User: A tryptophan on a strand stands out in this site, beside a helical surface of leucines, methionines and charged residues. The target is a plasmid stabilization system family protein from Desulfovibrionaceae.

Target sequence: MSNRRVRWLRLALRDMDAIMEHIAKDDAATAHEVASRILQACNTLSHSSERGRAGRVPGTRELVMVALPYIVAYRVVRDEVHILRVLHHRMQRSS

Starting minibinder, 86 residues: MVKDKIDEIVETSKTKEEAIKKGNELAEELLKIPDKYLAFAAYGLLFLGLYVKMDEDGLVSFEDMEEVSKGFQDFFKESDKILANQ

How should I read the variants?

Reply: Every structure and every change in binding here is computed rather than measured. Each variant swaps binder residues in the baseline, the best design so far, and is compared with it.

User: Binder Asp80, on helix 4, hydrogen-bonds to target Ser36 and Gln40. How would you describe the impact of D80L on binding?

Reply: Strongly negative, the prediction says. No reliable pose emerges, plausibly because leucine cannot make either hydrogen bond.

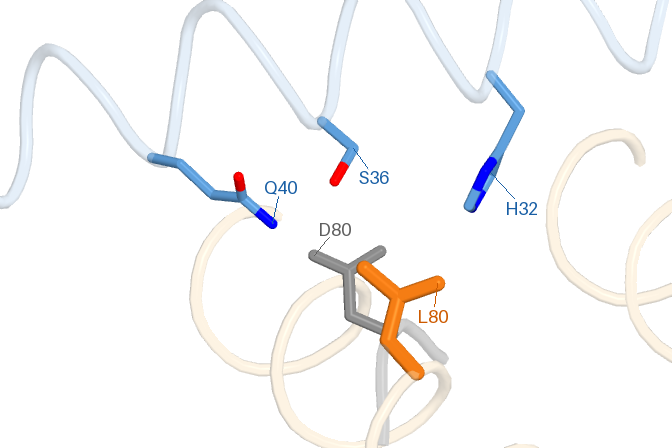
D80L overlaid on the baseline pose, with the old side chain gray, the new one orange, and target His32, Ser36 and Gln40 blue. The close-ups each come from a single predicted structure, whose polar contacts are dashed; only those that persist from model to model count as bonds in the text.

User: Phe75, on the same binder helix, only grazes target His32. Is the F75L variant going to bind worse?

Reply: Yes, it is predicted to be far worse, with no dependable placement on the target. So slight a contact doesn't explain the loss.

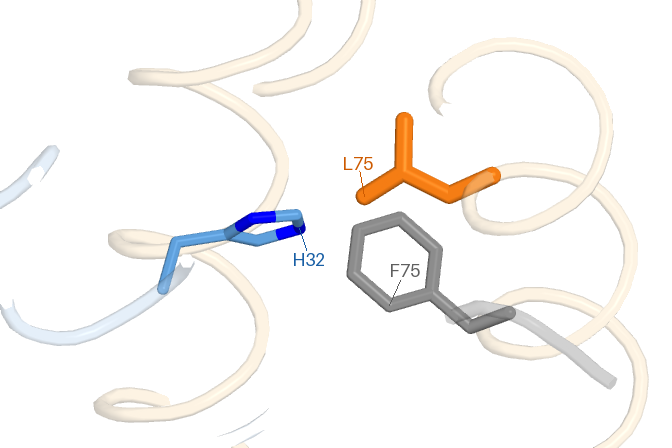
F75L overlaid on the baseline pose, beside target His32.

User: Binder Gln73 hydrogen-bonds to the target's Val6 backbone and rests against that tryptophan, Trp8. Rate Q73N as positive, negative, or null for affinity.

Reply: Negative, as modelled. Asn73 bonds to target Asn43 instead, and the salt bridge to target Arg14 passes from binder Glu56 to Asp55. The shorter side chain probably cannot reach the strand.

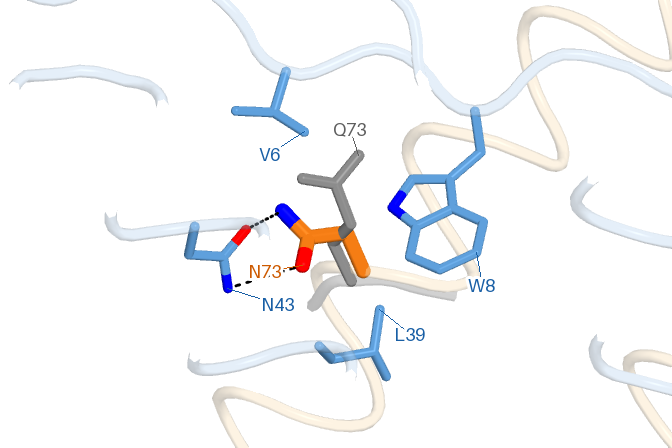
Q73N with target Val6, Trp8, Leu39 and Asn43.

User: On binder helix 3, Ala41 sits against target Ala28 and His32, while Asp55 forms a salt bridge with target Arg10. Could you help me understand the effect of A41E+D55Y on recognition?

Reply: Predicted recognition suffers badly, and the pose becomes uncertain. Glutamate may crowd alanine's spot, and tyrosine lacks the charge that pairs with arginine, so either could be responsible.

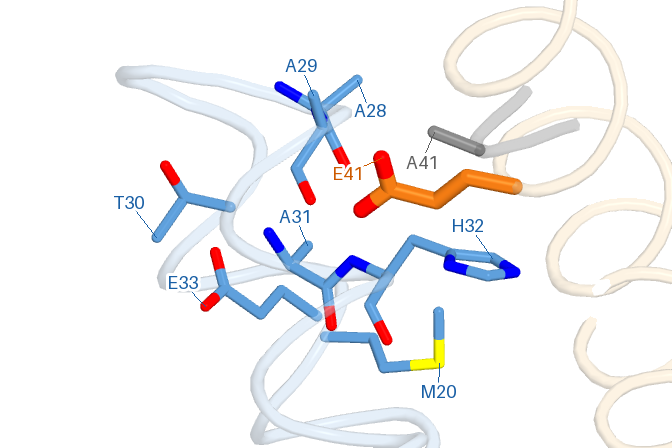
A41E overlaid on the baseline pose, near target Ala28 and His32.

User: Binder Ser69 lies against target Trp8 and hydrogen-bonds to its backbone. What is the impact of changing it along with Ala41, in A41K+S69Q?

Reply: Very negative, by the prediction, which finds no convincing complex. Both swaps lengthen small side chains, so crowding at either is possible.

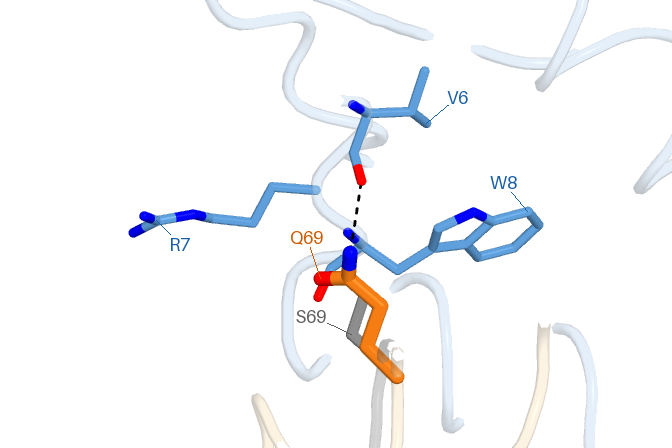
S69Q with target Val6, Arg7 and Trp8.

User: D55H+Q73M replaces the binder's partners for target Arg10 and for target Val6 and Trp8. Will it bind worse?

Reply: Yes, much worse in the model, without a settled pose. Histidine lacks the negative charge and methionine the hydrogen-bonding amide, though their effects can't be separated.

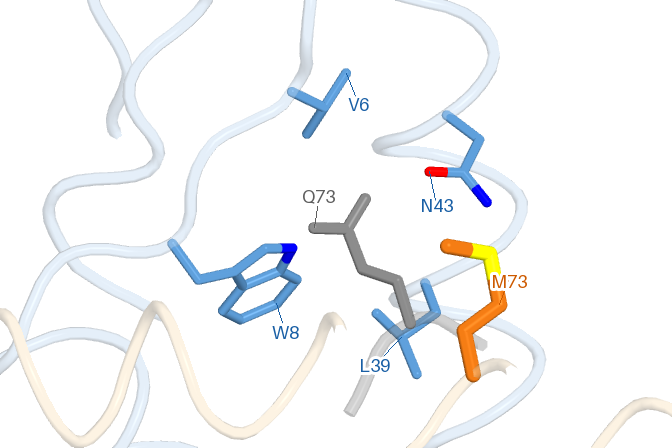
Q73M overlaid on the baseline pose, near target Val6 and Trp8.

User: Binder Leu48, on helix 3, nestles against target Leu13, Met16 and Asp17, and binder Val68 brushes that same leucine. How do you rate L48V+V68F for affinity?

Reply: Strongly negative, as computed, with no trustworthy pose. Valine may leave a gap, or phenylalanine may be too bulky.

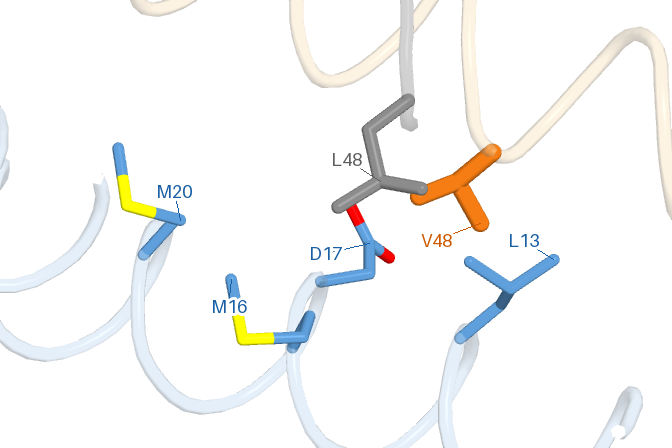
L48V with target Leu13, Met16, Asp17 and Met20.

User: Lys3, on binder helix 1, touches target Glu21. I wonder how K3H+A41Y, which also replaces the alanine facing target Ala28 and His32, affects recognition.

Reply: Recognition is expected to suffer greatly, and the binder's placement is unclear. Every larger residue at 41 so far fares badly, suggesting a tight space, but each comes with a second swap.

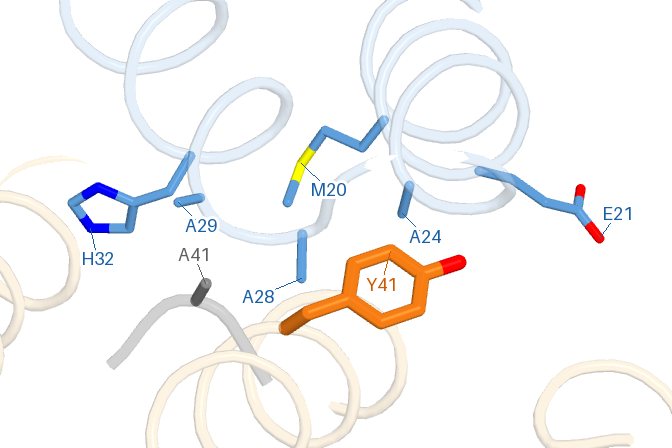
A41Y with target Ala24, Ala28 and His32.

User: Binder Tyr37, on helix 3, just skims target Ala29. How would you describe the impact of Y37K?

Reply: Strongly positive for predicted binding, so this becomes the baseline. Lys37 holds no consistent target contact here, while binder Asp55 takes over from Glu56 in pairing with target Arg14. The contacts don't account for so large a gain.

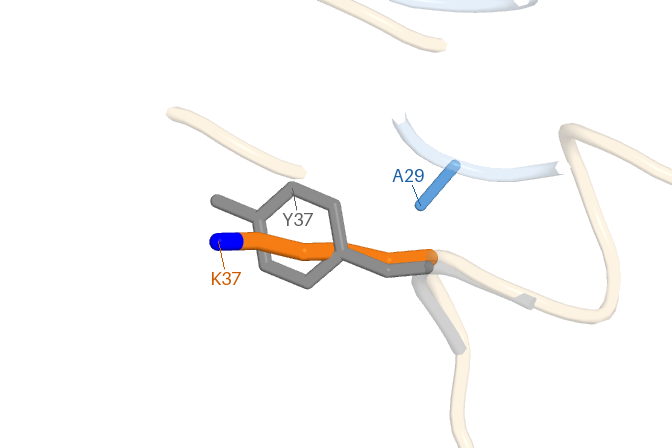
Y37K beside target Ala29.

User: Binder Asp57 has no regular target partner, while Phe76 lies against target Met20, His32, Ala35, Ser36 and Leu39. Is D57K+F76Y going to bind worse?

Reply: No, it is predicted to bind better, and both swaps carry forward. Tyr76 keeps those contacts except Met20, binder Glu56 regains target Arg14, and binder Gln73 reaches target Leu39. The added hydroxyl or the reversed charge could be helping, but neither is tested alone.

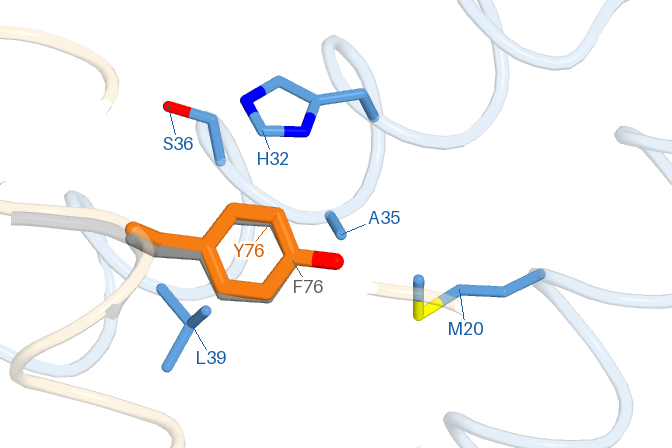
F76Y with target Met20, His32, Ala35, Ser36 and Leu39.

User: Binder Ser79 hydrogen-bonds to target His32. Rate S79H as positive, negative, or null.

Reply: Sharply negative for modelled affinity. His79 keeps the bond and also presses against His32, while binder Gln73 loses target Leu39. The ring may disturb nearby packing, though the contacts change little for such a drop.

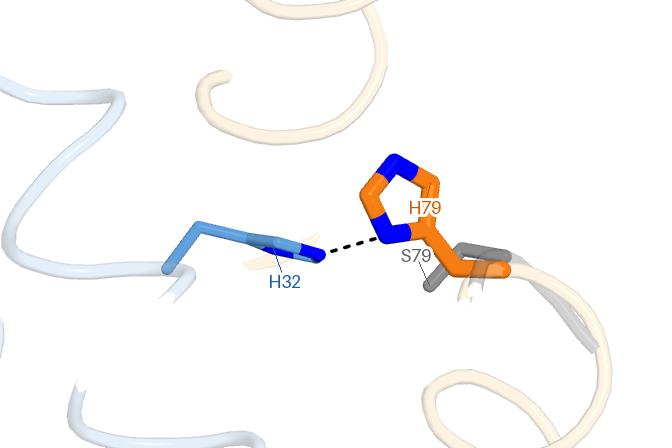
S79H beside target His32.

User: Binder Lys3 now forms a salt bridge with target Glu21 as well as touching it. Could you explain what K3F does to recognition?

Reply: Computed recognition falls steeply, leaving no credible pose. Losing the charge pair is a likely cause.

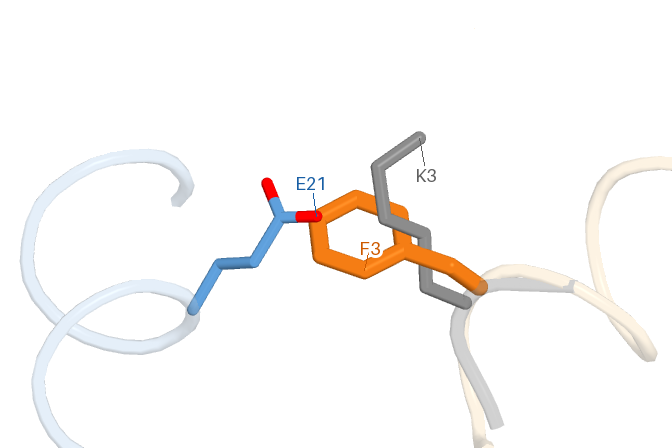
K3F overlaid on the baseline pose, beside target Glu21.

User: Binder Leu48 contacts target Leu13, Met16 and Asp17, and binder Glu56 pairs with target Arg14. What is the impact of L48V+E56W?

Reply: Heavily negative, according to the prediction. Val48 retains only target Asp17, and Trp56 hardly reaches Arg14. Lost hydrophobic packing and the lost salt bridge may both contribute.

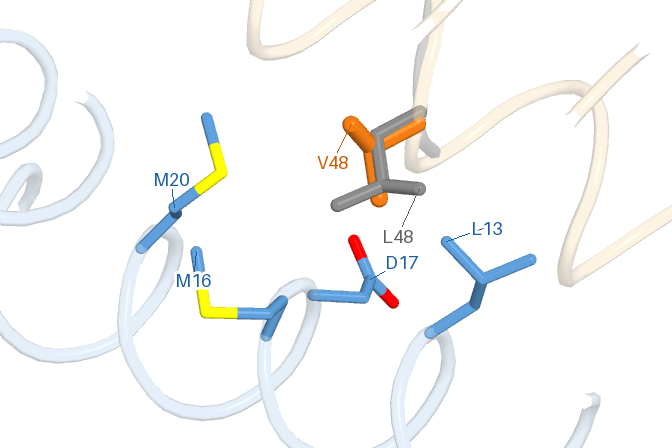
L48V facing target Leu13, Met16, Asp17 and Met20.

User: Binder Phe72, on helix 4, sits among target Trp8, Leu13, Met16 and Leu39. Will F72L bind worse?

Reply: No, about equally in the model, and the baseline keeps Phe72. Leu72 touches only target Leu39, which binder Gln73 no longer contacts. A smaller hydrophobic residue apparently suffices, although the contacts alone would suggest a loss.

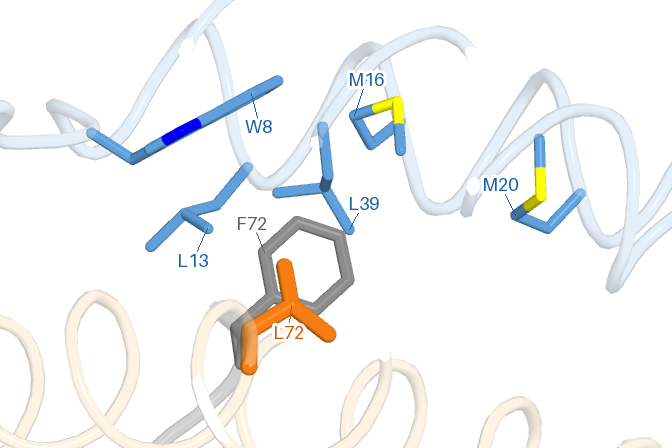
F72L with target Trp8, Leu13, Met16 and Leu39.

User: S69E+F72D changes that phenylalanine and the binder serine bonded to target Trp8's backbone. How do you rate it for affinity?

Reply: Strongly negative, as predicted, with no reliable complex. Burying aspartate among hydrophobic residues is probably costly, and glutamate may disrupt the backbone bond. Either could dominate.

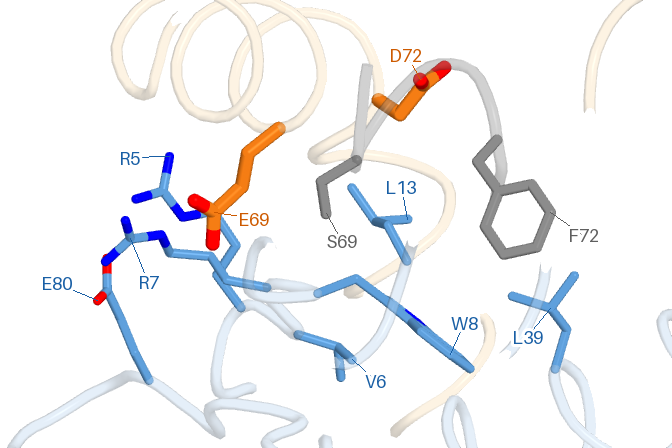
S69E+F72D overlaid on the baseline pose, near target Arg7, Trp8, Leu13 and Leu39.

User: Binder Phe62 lightly touches target Arg7. I wonder how L48E+F62M, which also replaces the leucine against target Leu13, Met16 and Asp17, affects recognition.

Reply: Modelled recognition suffers severely, and no clear pose remains. Glutamate would face hydrophobic residues and a like charge, a plausible cause, though F62M may contribute.

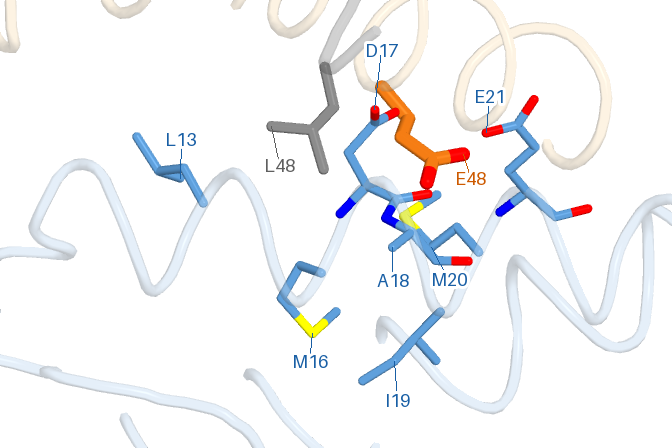
L48E overlaid on the baseline pose, near target Leu13, Met16 and Asp17.

User: Binder Phe40, on helix 3, makes only glancing contact with target His32. How would you describe the impact of F40L?

Reply: Positive for predicted binding, and it joins the baseline. Leu40 touches His32 just as lightly, so the contacts leave the gain unexplained.

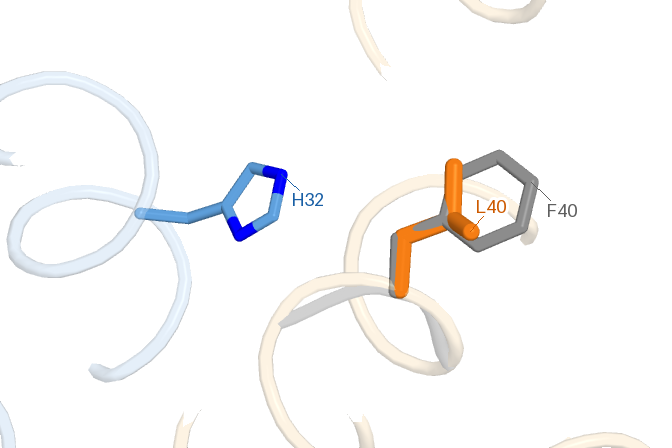
F40L beside target His32.

User: L48Q changes only the binder leucine lying against target Leu13, Met16 and Asp17. Is it going to bind worse?

Reply: Yes, far worse, as computed. Gln48 still meets Met16 and Asp17, but trades packing against Leu13 for a hydrogen bond to its backbone. That bond probably cannot repay the cost of taking a polar amide out of water.

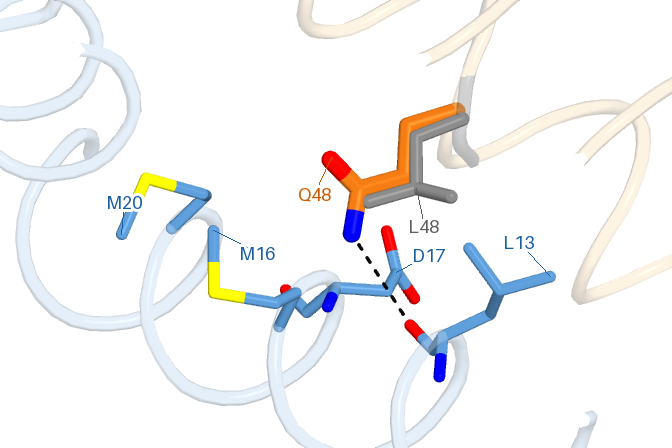
L48Q with target Leu13, Met16, Asp17 and Met20.

User: Which design comes out best overall?

Reply: The one carrying Y37K+F40L+D57K+F76Y. It is predicted to bind far better than the start, with a confidently modelled interface.

Its sequence: MVKDKIDEIVETSKTKEEAIKKGNELAEELLKIPDKKLALAAYGLLFLGLYVKMDEKGLVSFEDMEEVSKGFQDFYKESDKILANQ

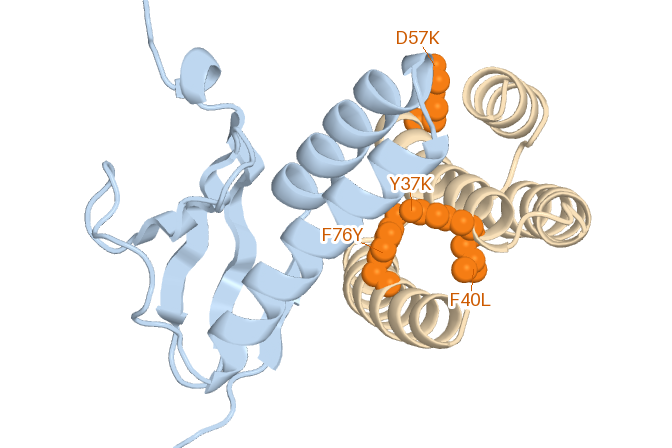
The whole final complex, with the target pale blue, the binder pale orange, and side chains that differ from the start as orange spheres.

User: What does this target want from a binder?

Reply: The predictions favor a hydrophobic centre on binder helices 3 and 4. Leu48 covers target Leu13 and Met16, flanked by binder Leu45 and Val52, which are never varied. Binder position 72 accepts phenylalanine or leucine, and an aromatic ring at 76 lies against target His32 and Leu39.

Around that centre, they favor well-matched polar residues on the binder: Gln73 for the target's Val6 backbone, a small Ser79 for its His32, Asp80 for its Ser36 and Gln40, and Lys3 for its Glu21. At the binder's rim they prefer Lys37, Leu40 and Phe75, for unclear reasons, although in the final model Lys37 rests against target Ala29 and Phe75 against target His32.

They argue against a polar residue at binder position 48 and hydrophobic replacements at 3 or 80. With less certainty, since the evidence comes from paired swaps, they also discourage enlarging Ala41 or Ser69, putting a charge at 72, or removing the acids that face target Arg10 and Arg14.